The target was a PD-(D/E)XK nuclease superfamily protein from Halanaerobium: MTEAEMVKICYDKFKVNNNYKNIIREVPFLSRSIDMVLVTHKNEIVSIEFKLKNWKQAIKQALDHKNGADRAYICMPEPPTGFNKLFIEELKERGIGLIEFNPADDAINFIIEAEKNDNRWFPNINSLKDIVNRIANKKIFAI

The starting nanobody, numbered sequentially rather than by an antibody scheme, was: QVQLVESGGGLVQPGRSLRLSCAASGYTVSHRQLAWYRQAPGKQRELVASIWSSILIYYADSVKGRFTISRDNGKNTVYLQMNSLKPEDTAVYYCNVNQNKYWGQGTQVTVSS

A model of the two together, with the target as the first chain:
Amino acid sequence: MTEAEMVKICYDKFKVNNNYKNIIREVPFLSRSIDMVLVTHKNEIVSIEFKLKNWKQAIKQALDHKNGADRAYICMPEPPTGFNKLFIEELKERGIGLIEFNPADDAINFIIEAEKNDNRWFPNINSLKDIVNRIANKKIFAI
Amino acid sequence: QVQLVESGGGLVQPGRSLRLSCAASGYTVSHRQLAWYRQAPGKQRELVASIWSSILIYYADSVKGRFTISRDNGKNTVYLQMNSLKPEDTAVYYCNVNQNKYWGQGTQVTVSS
Repeated sequence: MTEAEMVKICYDKFKVNNNYKNIIREVPFLSRSIDMVLVTHKNEIVSIEFKLKNWKQAIKQALDHKNGADRAYICMPEPPTGFNKLFIEELKERGIGLIEFNPADDAINFIIEAEKNDNRWFPNINSLKDIVNRIANKKIFAI
Repeated sequence: QVQLVESGGGLVQPGRSLRLSCAASGYTVSHRQLAWYRQAPGKQRELVASIWSSILIYYADSVKGRFTISRDNGKNTVYLQMNSLKPEDTAVYYCNVNQNKYWGQGTQVTVSS
């Protein structure tokens, strides 16, 4: 299973239950691309970074997301030995959430809730909320 | 084996409240996607409420502000609190977990004078 295949499966599963206002893939932010953004029914911006194994890089990317997102998650399949304890400690200390992807039963489980980020938006037009609103208004990623 | 057993349905007058329960066995409800669906006679089953996390919660427009989905991880149970019930809420209500994978047998809710 590739990372892109996991993103596609999760995207399709999120679409089933209308748990969000918008779901957008490949959102440009800070010269990078966020794998997936959800806009909640309370208008919070939730970022999700997908990784198969490299949890250290996933944390770095999720920290970058926190510059703009109200909440940041990492989505990974659980390793056979369970998630690394240092990974779990780092997530909890930084308030980053964890979504487990389980390919055996196609489950997506929110096993650590992300804390609401007291983030500082850049004062210019590049804030993540402005970018997401522009994409949603063009309906490029609607549905 | 996964079992979901709904309870708490019944006949009530308009404006009253009911709380539906869905007791799960063989499946842990904590951290899981949970949903309530309903099906009125002659209609398709419709999604009423679902929850993935404390921030990813959905309610159908017809029940927003009146119904609340919740879970009790200690009792391994899913709830639907239904306030200000209307005759149009009359249906069989189904508990669902894991995005349509596991279903209960349903509990009847009838709202009439």

Nothing here was measured at the bench; every structure and every effect on binding is a model's prediction.

The first step put I51→K + I55→T + Y58→S into the binder's CDR2, and the target was predicted to find it an essentially unchanged partner. Position 51 still grazed the target's N19, and 55 still leaned on its R71. S58 traded the tyrosine's packing on target N18 for a hydrogen bond to that residue's backbone and contact with N19. Polar contacts came and went elsewhere, perhaps cancelling out, and the starting sequence remained the working design.

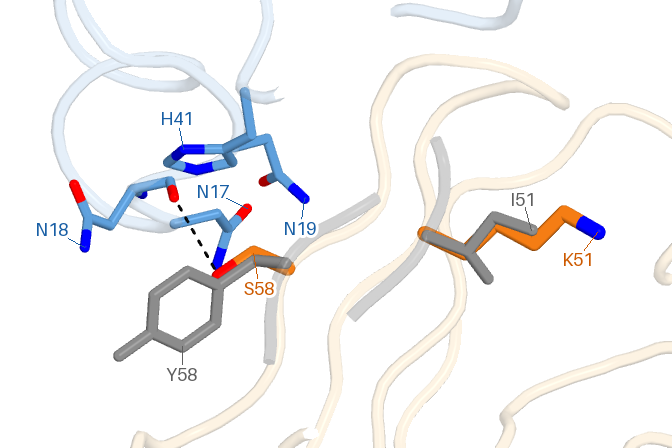
Y58→S and I51→K near target N17, N18, N19 and H41, with old side chains gray, new ones orange and target residues blue. Each close-up shows one of several predicted models, with close polar atoms joined by dashes; the description keeps to bonds found in a majority of the models.

Compared with the working design, the binder carrying I55→F + I57→Y + N98→R showed a gain in predicted affinity. Where I55 had rested only on the target's R71, the phenyl ring also reached V46, Y73 and F110, a largely hydrophobic surface suited to an aromatic. In CDR3, N98 had hardly reached target D105 and A107, whereas arginine lay against both and formed a salt bridge with D105. Y57 stayed peripheral, and the binder's H31 lost its hydrogen bonds to target F110. Either the ring or the charge could explain the gain, and all three replacements were carried forward.

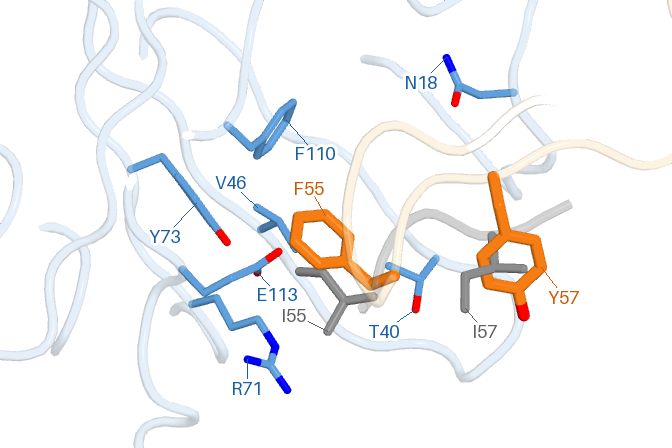
I55→F and I57→Y with target N18, V46, R71, Y73 and F110.

Swapped into this new working design, S54→M + Y57→I + Y58→D severely impaired modelled binding, leaving no reliable pose. S54 had hydrogen-bonded to the target's E113, Y57 had skimmed N19, and Y58 had covered the N17–N19 loop. Losing the serine hydroxyl or the Y58 ring may have mattered, but the effects could not be separated.

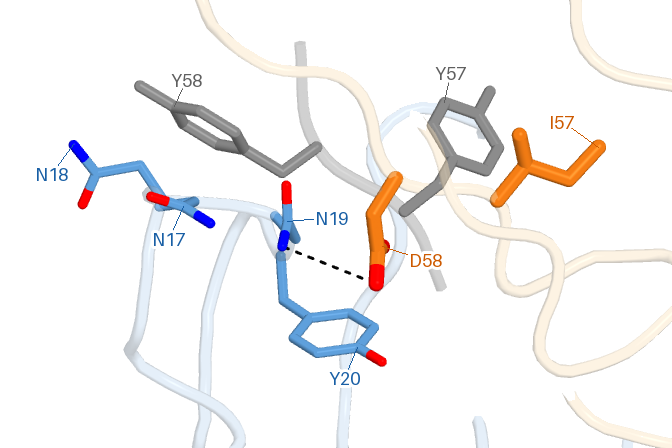
Y58→D and Y57→I beside target N17, N18, N19 and Y20.

With Y57→M + Y59→F + R98→F engineered in, the target was expected to find the binder a far looser partner. The complex could not be placed with confidence. Both tyrosines had been marginal contacts, so I suspected the loss of R98's salt bridge to target D105, though that replacement was never tried alone.

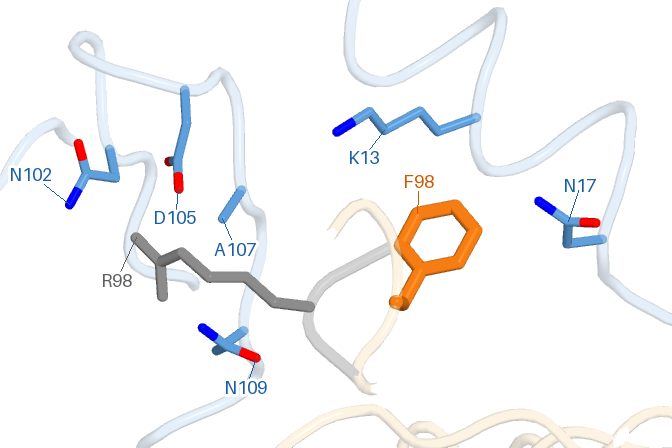
R98→F laid onto the earlier design's pose, near target D105, A107 and N109.

Relative to the working design, the L56→F binder showed a large loss of computed affinity. The CDR2 leucine had nestled against the target's F14 and F110. Phenylalanine kept the hydrophobic character yet gave no dependable structure, suggesting that a broad, rigid ring did not fit there.

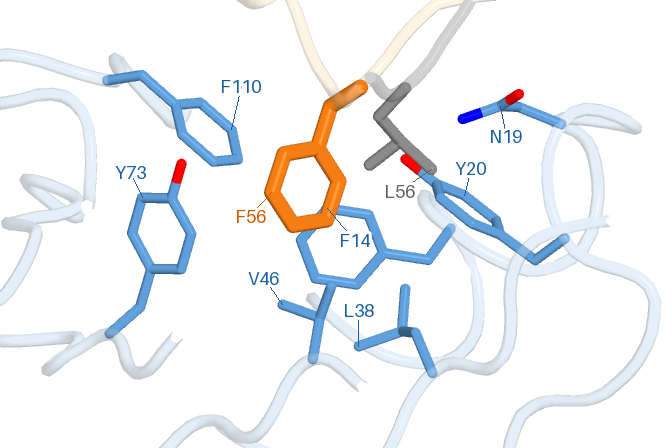
L56→F among target F14, Y20, L38 and F110.

Introducing Q33→D in CDR1 sharply weakened predicted binding. Q33 had hydrogen-bonded to target N109 through its backbone, which aspartate could also do, so that contact did not explain the result. No trustworthy pose emerged to inspect.

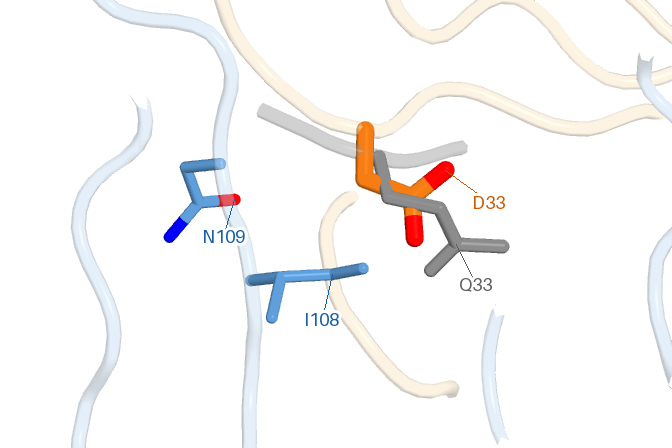
Q33→D next to target I108 and N109.

When L56→M was built in, the target was predicted to find the binder a tighter partner. Methionine kept the contacts with target F14 and F110 and added N17 and L38. Its neighbours F55 and Y57 gained backbone hydrogen bonds to the target's N19 and N18, respectively. A flexible, unbranched chain probably settled into space that leucine underused and phenylalanine could not fit. M56 joined the working design.

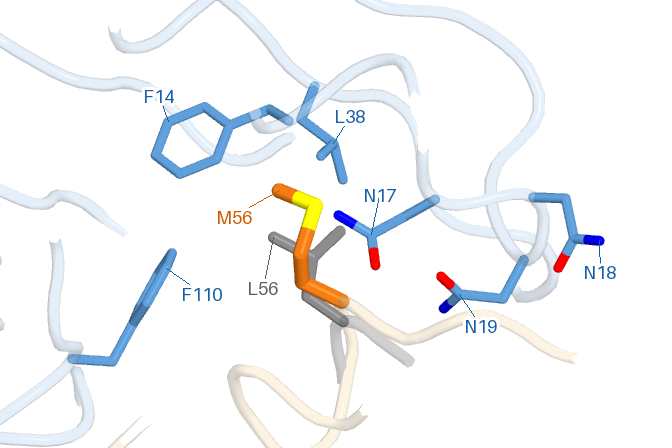
L56→M with target F14, N17, L38 and F110.

Against that design, the binder carrying S54→D showed a loss of modelled affinity. Here the serine had only brushed target E113. Aspartate pressed against it and made a backbone hydrogen bond, but brought two negative charges together, and the repulsion probably outweighed the added contact. The binder's Q99 also lost its packing on target I108.

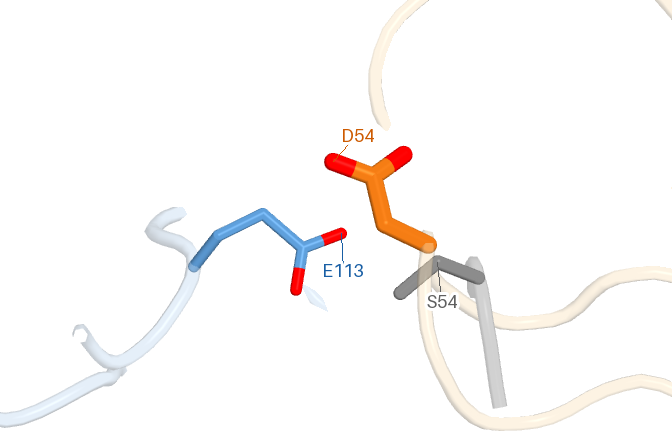
S54→D beside target E113.

Placed this time in the M56 background, Q33→D greatly impaired computed binding. Glutamine had still offered only its backbone bond to target N109, and the variant again had no credible pose. The repeat suggested that the side chain mattered, perhaps by supporting the loop, or that an acid was unwelcome there.

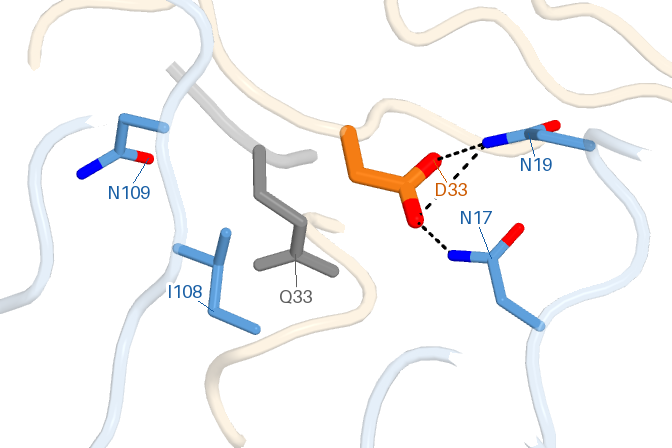
Q33→D with target N17, N19, I108 and N109.

With W52→E in CDR2, the binder became a much looser partner for the target in the prediction. The indole had spanned the target's helix residues K13 and F14 and strand residues I108 and F110, while hydrogen-bonding to N17. Glutamate yielded no convincing complex, presumably because it removed that broad surface and set a charge against nonpolar side chains.

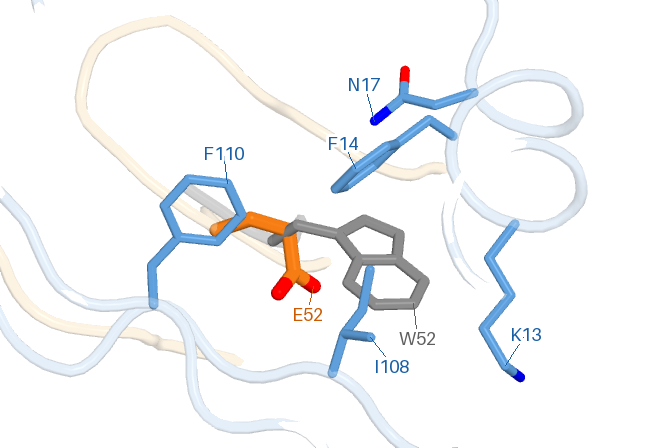
W52→E among target K13, F14, N17, I108 and F110.

In comparison with the working design, the Q99→S variant showed a steep drop in expected affinity. This CDR3 glutamine had lain along target A107 and I108 and hydrogen-bonded to the I108 backbone. Serine was probably too short to do the same, although its placement was too uncertain to check.

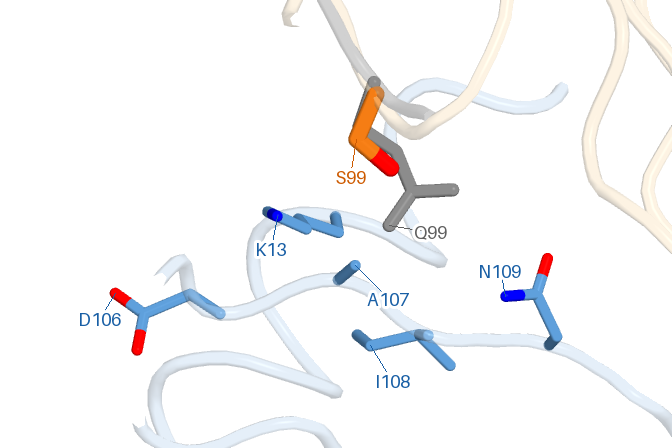
Q99→S laid onto the earlier design's pose, near target K13, A107 and I108.

Swapped into CDR1, Y27→D badly impaired predicted binding. The tyrosine had scarcely met target N109, so direct contacts did not account for the lack of a reliable pose. An aromatic here often braces CDR1 against the nanobody's own core, and that support may have been lost.

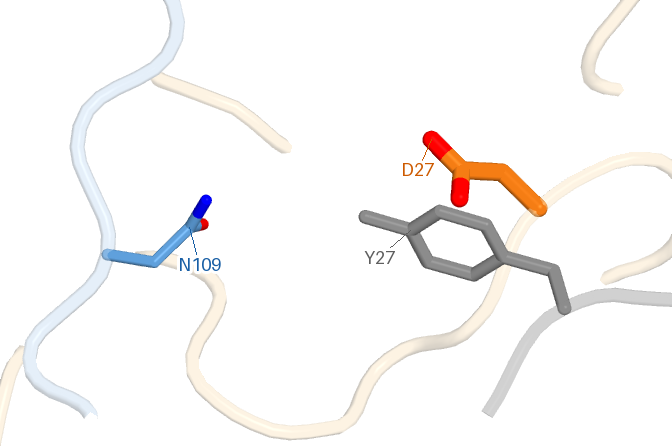
Y27→D near target N109.

Given Y57→G, the binder was modelled as a far looser partner for the target. Y57 by now rested on target N19 and made backbone hydrogen bonds to N18 and N19. Glycine could in principle keep those bonds, but no well-defined complex appeared, perhaps because it both removed the packing and made CDR2 more flexible.

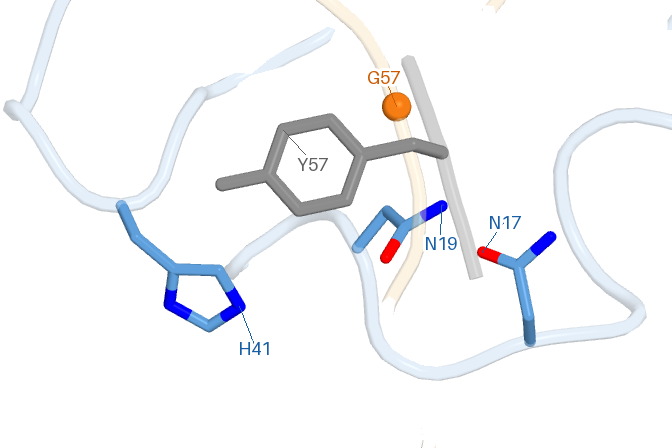
Y57→G with target N17, N19 and H41.

The binder carrying Y57→Q showed lower predicted affinity than the working design. Glutamine retained a pose but only grazed target N19, and the backbone bonds at 57 disappeared. The binder's W52, F55 and M56 each lost a contact with the same target loop, despite new packing by Y58, Q99 and K101. Together with the glycine result, this suggested that the ring helped hold CDR2 against that loop, and Y57 stayed.

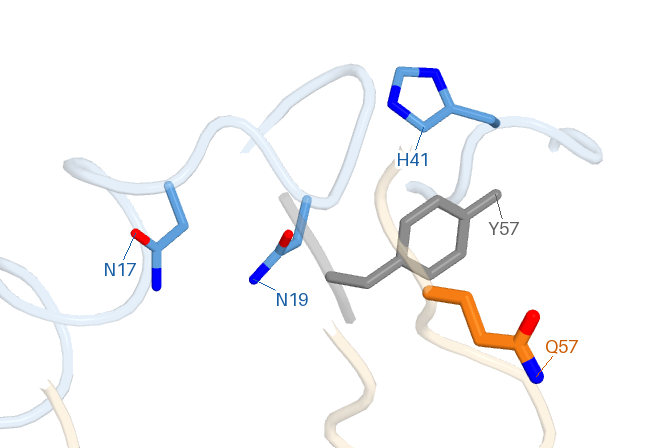
Y57→Q with target N17, N19 and H41.

Swapped into the working design, H31→N boosted computed binding. The CDR1 histidine had been only loosely in touch with target N109, F110 and I111, whereas asparagine settled against I111. The smaller side chain may have fitted the strand better, though so modest a contact change was a thin explanation. The replacement was kept.

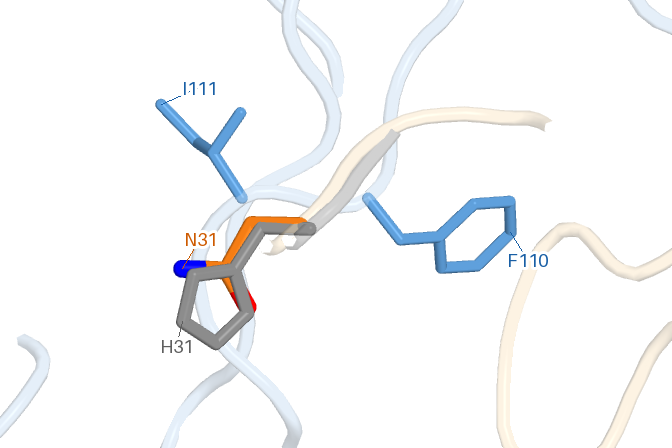
H31→N beside target F110 and I111.

The best design overall carried H31→N + I55→F + L56→M + I57→Y + N98→R. It was predicted to bind far better than the start, with moderate confidence in the modelled interface. Its sequence was: QVQLVESGGGLVQPGRSLRLSCAASGYTVSNRQLAWYRQAPGKQRELVASIWSSFMYYYADSVKGRFTISRDNGKNTVYLQMNSLKPEDTAVYYCNVRQNKYWGQGTQVTVSS

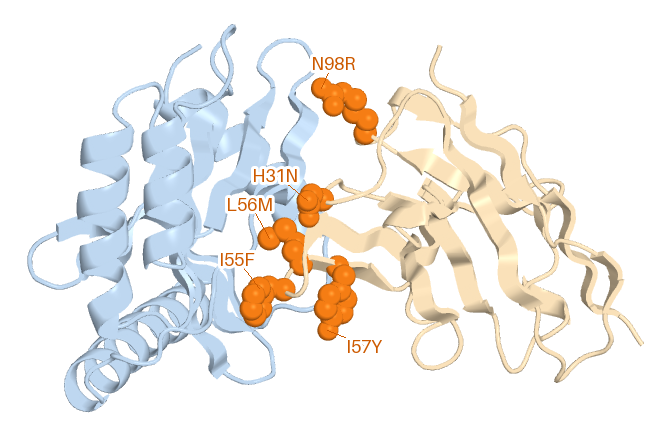
The whole final complex, with the target pale blue, the binder pale orange and side chains that differ from the start as orange spheres.

For this target, the predictions favored a hydrophobic CDR2 centre over its F14 and F110, with tryptophan at binder position 52 and flexible methionine at 56. Around that centre, the aromatics F55, Y57 and Y58 lined the target's N17–N19 loop through packing and backbone hydrogen bonds, with the clearest evidence for Y57. Along the target's A107–I111 strand, they favored asparagine at 31 and glutamine at 33 and 99, and probably arginine at 98 to pair with nearby D105. They argued against a rigid ring at 56, glycine or glutamine at 57, a short side chain at 99, and acidic residues at 27, 33, 52 or, facing the target's E113, at 54.